# Substitutions in a minibinder against a ribosomal protein acetyltransferase

The target is [ribosomal protein bS18]-alanine N-acetyltransferase from an Omnitrophica bacterium.

Target sequence: MIVELTREFLDQILALENLCFSEPWTHDAYAAEFMHVYSHTWGWVEEENLVGYLTGWLVFEEFHIANLAVHPDHRRKGIAQTLLDFTLCWAARNEGRVSLLEVRASNEAAIELYRRNGFKSVMTRRNYYSNPVEDALILRKELGVE

Starting binder: SEKEIKKLMVRFRLVLARHNVDVPGVDEVAADVFGGDLRNLGEFLDDAAAYVRRELADPPNAAVREVLLDLLEEARELLEEEQ

A model of the two together, with the target as the first chain:
């Protein structure tokens, strides 16, 4: 079940962050997200256990996907696709017209997921990431008209 | 316009988050701007630019430093238009 997360899920979000990313956000950084009016996090919750989440920032017509994570033991079950479908639909219903994100050029699985969902590469930023140094793709999708 | 300033502040915070860069005061100024208060934005933009130039001076940071400085410069230009 997808629900918008409150700060009661903060410890579980951070646990997934540490499992999924080499440079996870700090506790204080993620706690701050619950205080920003433009920041929204939706989670796939099974019996109070957070299985995956998407954090997006909606500011006027722009929906920025900041993080998308699924617990490693629950991958290949369509959870990432479902979270993405849900949040893009939500953004479109809340005045979102475009969605944007950044991804490492080598992250083929994420790039394919986003391309299947109508995102297109609109820019490459050379040597944008570190550890290791790598290009970023900037992906953009136009959202439905309301 | 104030709308465009808000969008730039979010883009700036996104780059900071993706690269684990901590610019002092950004969360407070972002909250001020989203509440319609631009009075401290100019000082923040100057302080943030100096901070980014200093803390991201090393060559491996050149790409992210340039992106951050470009965003700060664009925000300054928009702020001057708001006068």
């Amino acid at each position: 079940m997808i629900v918008e997360l409150t700060r009661e899920f903060l410890d579980q979000i951070l646990a997934l962050e540490n499992l999924c990313f080499s440079e996870p956000w700090t506790h204080d950084a993620y706690a701050a997200e619950f205080m920003h009016v433009y920041s929204h996090t939706w989670g796939w919750v099974e019996e109070e256990n957070l299985v995956g989440y998407l954090t997006g920032w909606l500011v006027f017509e722009e929906f920025h996907i900041a993080n998308l994570a699924v617990h490693p033991d629950h991958r290949r079950k369509g959870i990432a696709q479902t979270l993405l479908d849900f949040t893009l639909c939500w953004a479109a219903r809340n005045e979102g017209r475009v969605s944007l994100l950044e991804v490492r050029a080598s992250n083929e699985a994420a790039i394919e997921l986003y391309r299947r969902n109508g995102f297109k590469s609109v820019m490459t930023r050379r040597n944008y990431y570190s550890n290791p140094v790598e290009d970023a793709l900037i992906l953009r999708k136009e959202l439905g008209v309301e | 316009s104030e709308k465009e300033i808000k969008k730039l502040m979010v883009r700036f915070r996104l780059v900071l988050a993706r690269h684990n860069v901590d610019v002092p005061g950004v969360d407070e100024v972002a909250a001020d701007v989203f509440g319609g208060d631009l009075r401290n934005l100019g000082e923040f933009l100057d302080d943030a630019a100096a901070y980014v130039r200093r803390e991201l001076a090393d060559p491996p940071n050149a790409a992210v430093r340039e992106v951050l400085l470009d965003l700060l410069e664009e925000a300054r230009e928009l702020l001057e238009e708001e006068q």

All structures and binding changes described here are computed predictions, not measurements.

## 1. p.Phe34Ile

Phe34, in binder helix 2, packs against target Val37, Tyr38 and Val59. The predicted outcome of p.Phe34Ile is no real change in binding. Isoleucine retains only Tyr38, while binder Arg13 gains contact with target His36 and binder Asn20 loses a hydrogen bond to the backbone of target Glu23. A smaller hydrophobic group apparently suffices here. The starting binder remains the working design.

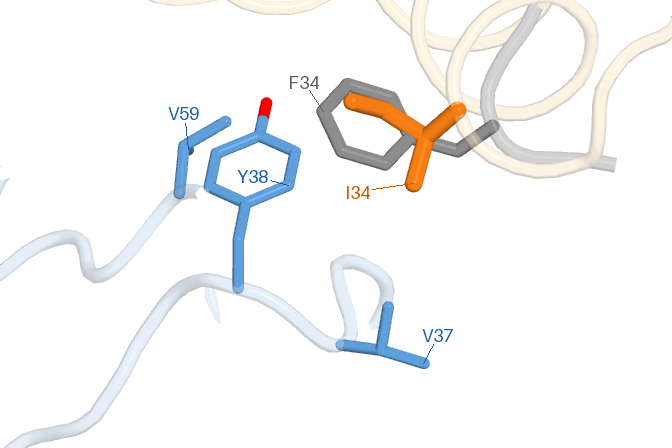
The p.Phe34Ile substitution beside target Val37, Tyr38 and Val59, with the old side chain gray, the new one orange and target residues blue. Here and below, any dashes link polar atoms that lie close in one sampled model; the text follows the consensus of the predictions, so the two can differ.

## 2. p.Lys6Gln + p.Arg11Ile

In binder helix 1, Lys6 rests on target Phe60 and Arg11 forms a salt bridge with target Glu62. As a result of these substitutions, predicted affinity decreases sharply. The mutant has no reliable modelled placement and is dropped. Removing positive charge near an acidic patch may be responsible, but the two effects cannot be separated.

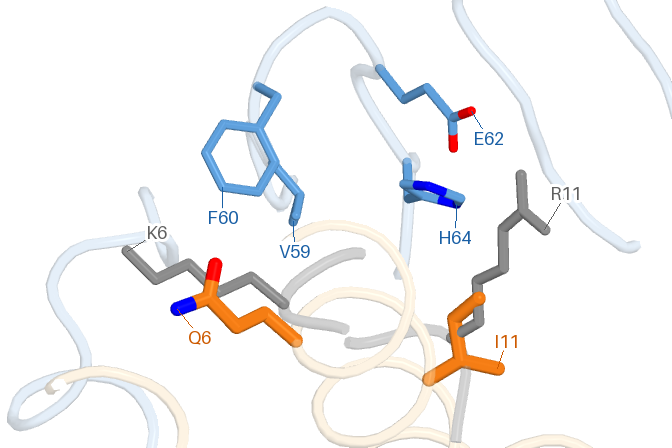
The p.Lys6Gln + p.Arg11Ile pair with target Val59, Phe60, Glu62 and His64.

## 3. p.Lys6Tyr + p.Val10Gln

Binder Lys6 contacts target Phe60, and Val10, a helical turn away, sits against target Tyr38, Trp57 and Val59. What this pair produces is weaker predicted binding, so it is set aside. The mutant's position on the target is uncertain. A polar amide probably suits Val10's hydrophobic surroundings poorly, although Tyr6 could also contribute.

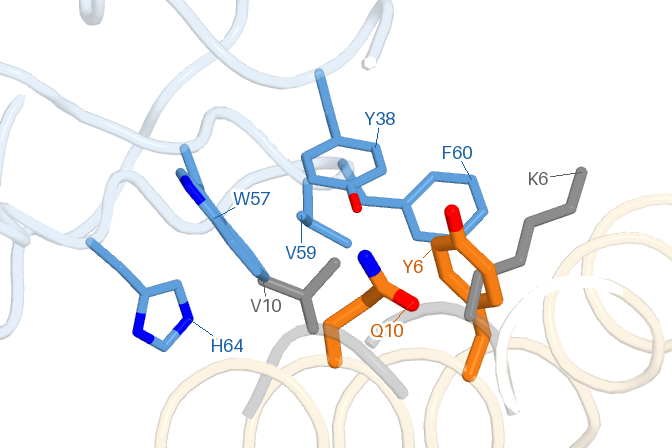
The p.Lys6Tyr + p.Val10Gln pair with target Tyr38, Trp57, Val59 and Phe60.

## 4. p.His19Tyr

His19, at the end of binder helix 1, packs against target loop residues Tyr128 and Tyr129. In the model, p.His19Tyr strongly disfavors binding, and no dependable arrangement of the complex emerges. Tyrosine is aromatic but longer than histidine, and may not fit beside these rings. His19 stays.

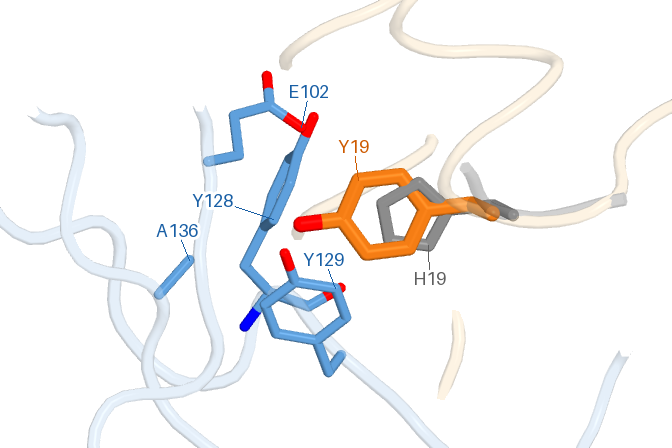
The p.His19Tyr mutant laid onto the earlier design's pose, near target Glu102, Tyr128 and Tyr129.

## 5. p.His19Ile

The same binder histidine, lying against target Tyr128 and Tyr129, now becomes aliphatic. Under p.His19Ile, predicted affinity moves downward. Isoleucine only grazes Tyr128. New contacts elsewhere, including a salt bridge from binder Arg18 to target Glu102, do not compensate. Both replacements suggest that this site prefers histidine's compact, polar ring, which is retained.

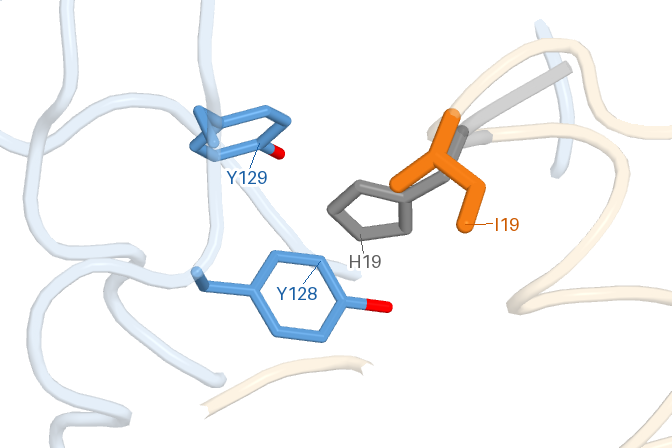
The p.His19Ile substitution beside target Tyr128 and Tyr129.

## 6. p.Arg18His + p.Phe34Trp

Arg18, in binder helix 1, hydrogen-bonds to the backbone of target Ala66, while Phe34 meets target Val37, Tyr38 and Val59. The computed outcome of the pair is essentially unchanged binding. His18 preserves the backbone bond, packs on target Trp25 and hydrogen-bonds to target Glu102. Trp34 keeps the old contacts and adds target Phe60. Losses elsewhere, including binder Arg11's salt bridge, may offset these gains. The working design stands.

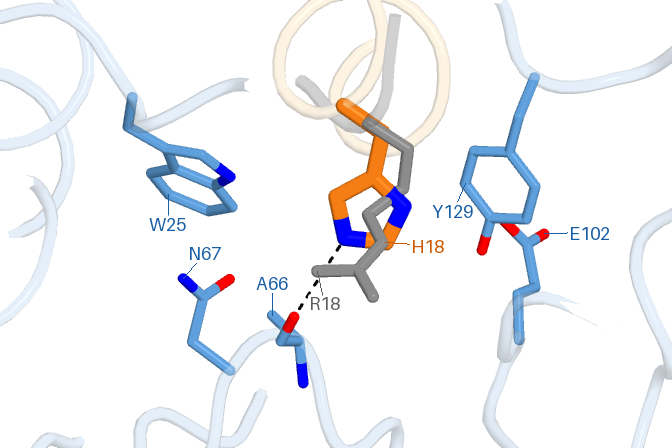
The p.Arg18His substitution with target Trp25, Ala66 and Glu102.

## 7. p.Lys3Tyr + p.Arg18Tyr

Lys3, early in binder helix 1, packs on target Phe60 and pairs with target Glu61; Arg18 bonds to the backbone of target Ala66. With both substitutions, expected affinity falls steeply. The mutant cannot be placed with confidence and is discarded. Tyr3 cannot form a salt bridge, and Tyr18 may be too bulky where histidine was accommodated. Either could explain the loss.

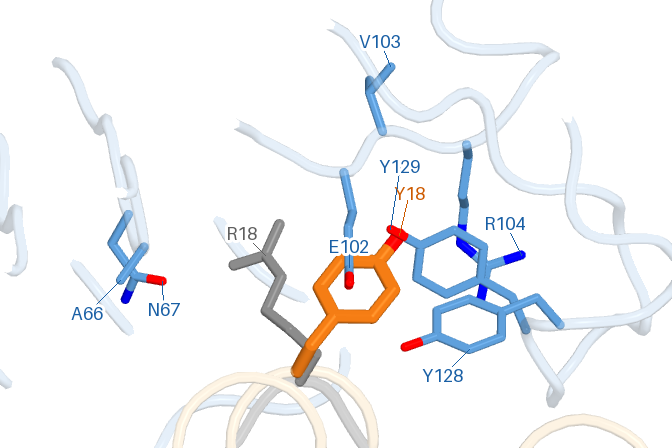
The p.Arg18Tyr substitution, with the mutant laid onto the earlier design's pose, near target Ala66, Glu102 and Tyr128.

## 8. p.Lys7Ala + p.Asp27Glu

Lys7, in binder helix 1, lies along target Val59, Phe60 and Glu62 and forms salt bridges with Glu61 and Glu62. Asp27, in helix 2, hydrogen-bonds to target His36. These substitutions yield much weaker predicted binding, with no trustworthy pose, and are not kept. Alanine lacks lysine's charge and reach, a plausible cause, though lengthening the acid at position 27 may matter too.

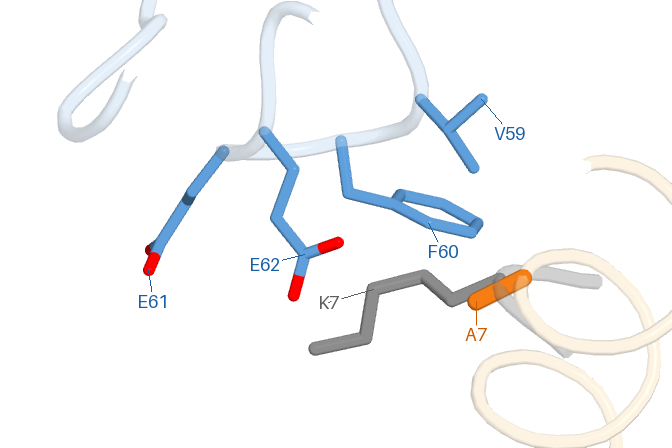
The p.Lys7Ala substitution beside target Val59, Phe60, Glu61 and Glu62.

## 9. p.Lys7Met

Here only binder Lys7, the partner of target Glu61 and Glu62, changes. The p.Lys7Met substitution heavily disfavors modelled binding and leaves the complex poorly defined. Methionine offers a long, flexible chain without a charge, so packing alone seems insufficient. Lysine remains.

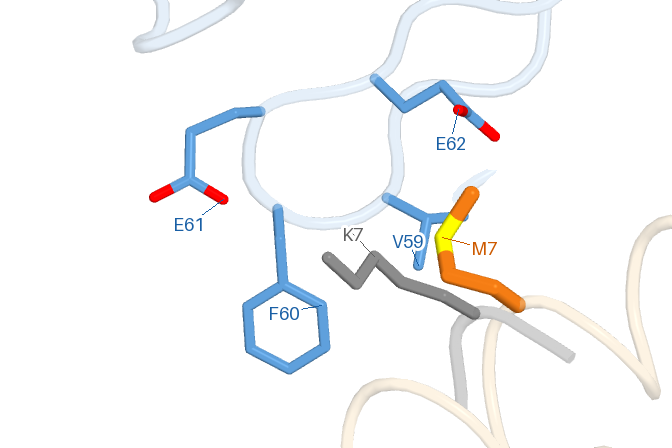
The p.Lys7Met substitution with target Val59 through Glu62.

## 10. p.Lys7Asn

Binder Lys7 next exchanges its salt bridges to target Glu61 and Glu62 for a neutral amide. Under p.Lys7Asn, computed affinity moves far downward, again without a credible pose. Asparagine can donate hydrogen bonds, but it is short and uncharged. Every neutral replacement tried points to a need for positive charge here, and Lys7 is kept.

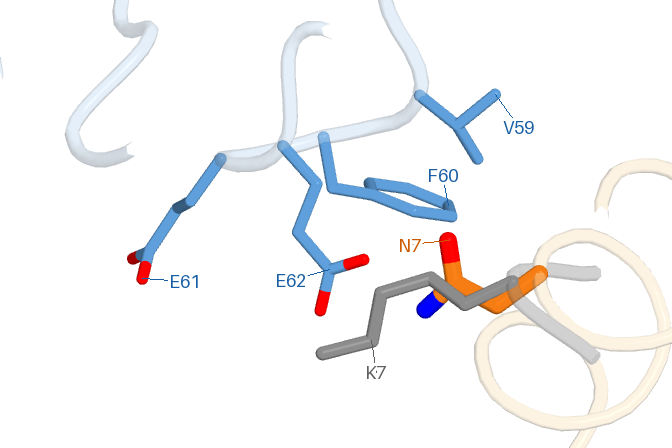
The p.Lys7Asn substitution near target Phe60, Glu61 and Glu62.

## 11. p.Asp27Thr + p.Ala63Trp

Binder Asp27 hydrogen-bonds to target His36, and Ala63, in helix 4, lightly brushes target Arg126, Asn127 and Tyr128. The predicted outcome is a large loss of binding. No convincing complex is obtained, and the pair is dropped. Tryptophan may crowd the target loop, or threonine may lose the bond to His36.

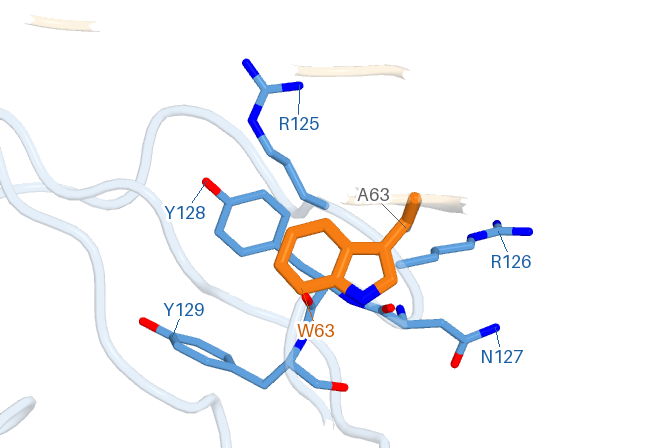
The p.Ala63Trp substitution, with the mutant laid onto the earlier design's pose, beside target Arg125 through Tyr129.

## 12. p.Ala17Ile

Ala17, in binder helix 1, touches target Trp25. As a result of p.Ala17Ile, predicted affinity increases. Isoleucine keeps Trp25 and also reaches target Trp57, probably filling hydrophobic space that a methyl group leaves open. This appears to outweigh losses elsewhere, such as the packing of binder Leu14 on target His64. The mutant becomes the working design.

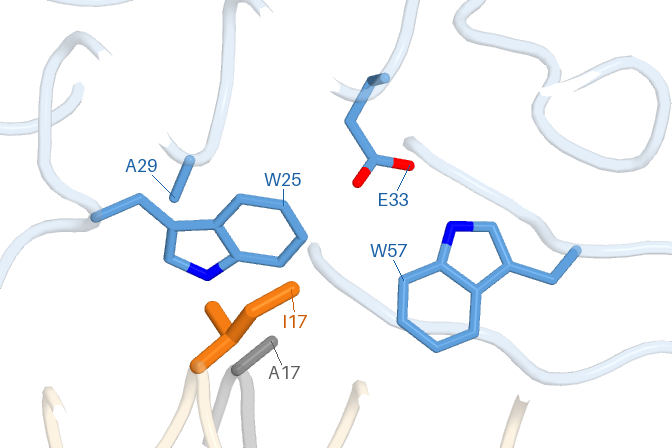
The p.Ala17Ile substitution with target Trp25, Ala29, Glu33 and Trp57.

## 13. p.Lys3Phe + p.Lys7Arg

Binder Lys3 and Lys7 both pack on target Phe60 and pair with Glu61, and Lys7 also engages Glu62. What these substitutions produce is weaker modelled binding. Phe3 still meets Phe60, but Arg7 retains only the salt bridge to Glu62. Neither now pairs with Glu61, a likely reason for the decline, though neither substitution can be blamed individually. Both lysines stay.

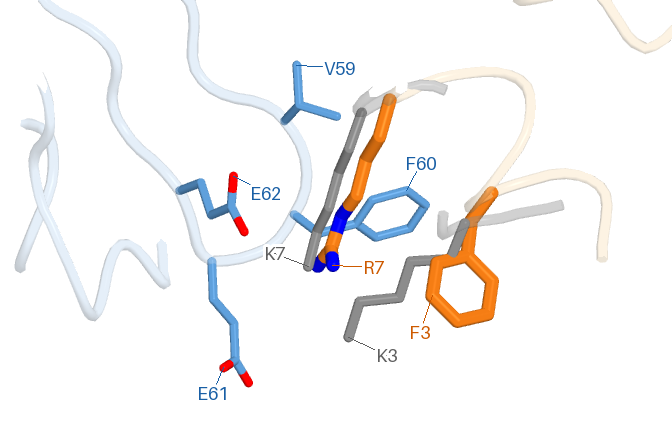
The p.Lys3Phe + p.Lys7Arg pair beside target Phe60, Glu61 and Glu62.

## 14. p.Ala30Ile + p.Val64Ala

Ala30, in binder helix 2, makes only glancing contact with target His36, as does Val64, in helix 4, with target Tyr128. Together the substitutions favor predicted binding. Ile30 packs against target His36 and Tyr38, Ala64 has no persistent target contact, and binder Arg13 gains a hydrogen bond to the backbone of target Ala29. Better packing against the rings is a plausible explanation, but Ile30 is not tested alone. Both substitutions enter the working design.

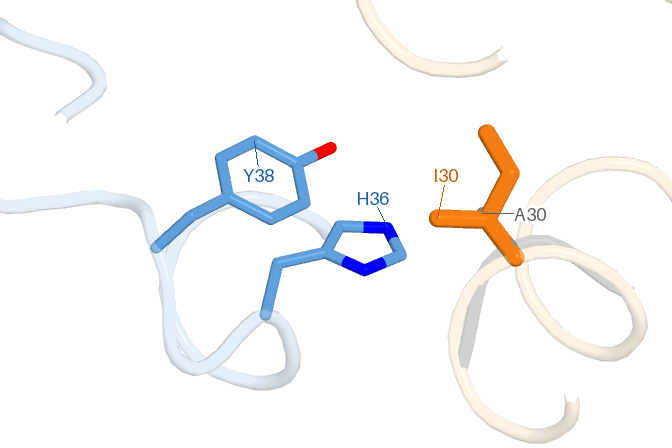
The p.Ala30Ile substitution beside target His36 and Tyr38.

## 15. p.Lys3Arg + p.Leu14Met

Binder Lys3 contacts target Phe60 and Glu61, while Leu14, midway along helix 1, packs on target Trp57 and His64. Under this pair, expected affinity moves upward. Arg3 preserves both the packing and the salt bridge. Met14 keeps Trp57 and trades His64 for target Ala66. Flexible methionine may fit this surface better, although the contacts do not clearly explain the gain. Both are carried forward.

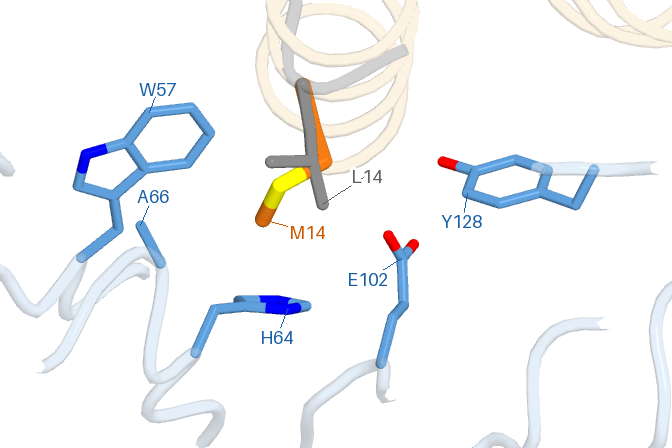
The p.Leu14Met substitution with target Trp57, His64 and Ala66.

## 16. p.Val15Ala

Val15, in binder helix 1, only skims target Tyr128. The predicted outcome of p.Val15Ala is no appreciable change in binding. Alanine makes no lasting target contact, and binder Arg11 loses its salt bridge to target Glu62. As in mutant 6, that bridge seems dispensable, and Val15 probably contributes little. The working design is unchanged.

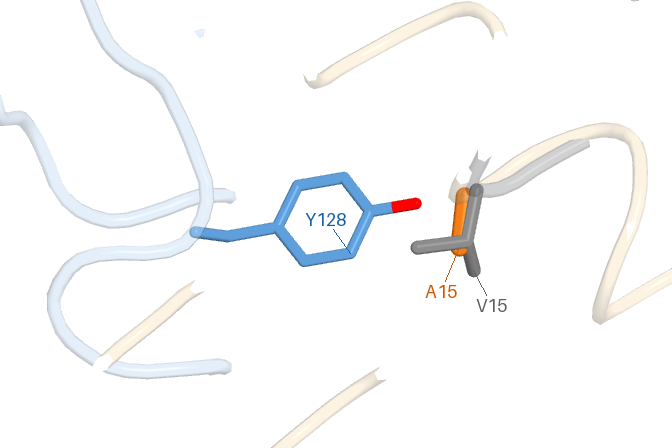
The p.Val15Ala substitution near target Tyr128.

## 17. p.Val10Gly + p.Arg13Glu

Binder Val10 packs on target Tyr38, Trp57 and Val59. Arg13, also in helix 1, pairs with target Glu33, hydrogen-bonds to Tyr38 and the Ala29 backbone, and lies against His36 and Trp57. As a result of these substitutions, computed affinity drops sharply, and no reliable pose remains. Glycine removes hydrophobic packing and can destabilize a helix, while glutamate may repel Glu33. Their separate effects are unknown, and neither is kept.

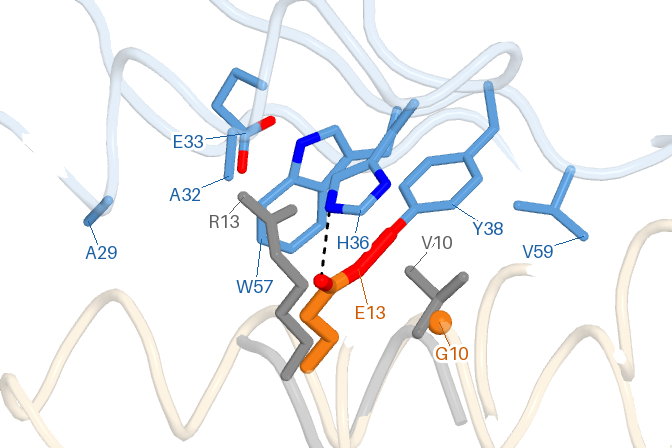
The p.Val10Gly + p.Arg13Glu pair with target Glu33, Tyr38, Trp57 and Val59.

## The final design and the target's preferences

The best design is mutant 15, which carries p.Lys3Arg + p.Leu14Met + p.Ala17Ile + p.Ala30Ile + p.Val64Ala. Its interface is confidently modelled, and its predicted binding is far better than that of the starting binder.

Final binder: SEREIKKLMVRFRMVLIRHNVDVPGVDEVIADVFGGDLRNLGEFLDDAAAYVRRELADPPNAAAREVLLDLLEEARELLEEEQ

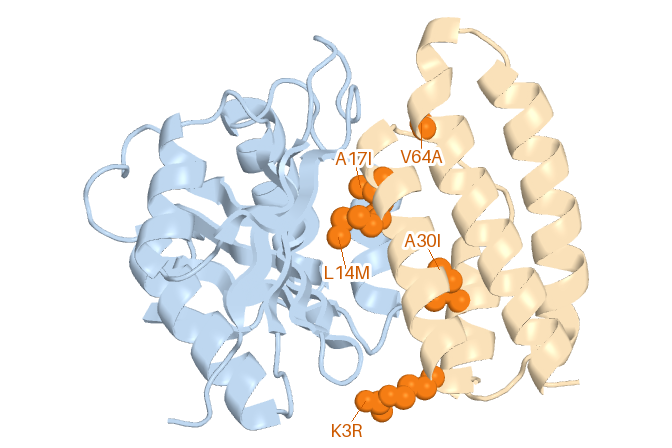
The whole final complex, with the target pale blue, the binder pale orange and side chains that differ from the start as orange spheres.

The predictions favor a binder whose first helix combines hydrophobic packing with well-placed positive charges. Binder Val10, Met14 and Ile17 cover target Trp57 and its surroundings, with isoleucine preferred over alanine at position 17. From helix 2, Ile30 and Phe34 pack around target Tyr38, and position 34 appears to accept other large hydrophobic side chains.

Target Glu61 and Glu62 call for lysine at binder position 7 and probably a basic residue at position 3. Binder Arg13 complements target Glu33, position 18 supplies a hydrogen bond to the target Ala66 backbone, and His19 suits target Tyr128, to whose backbone it bonds in the final model. Binder Val15 and the Arg11 salt bridge seem less important.

The predictions argue most directly against neutral residues at binder position 7 and against tyrosine or isoleucine at 19. Paired substitutions give more tentative warnings against replacing Lys6 or Asp27, placing glutamine or glycine at 10, reversing the charge at 13, and introducing tyrosine at 18 or tryptophan at 63.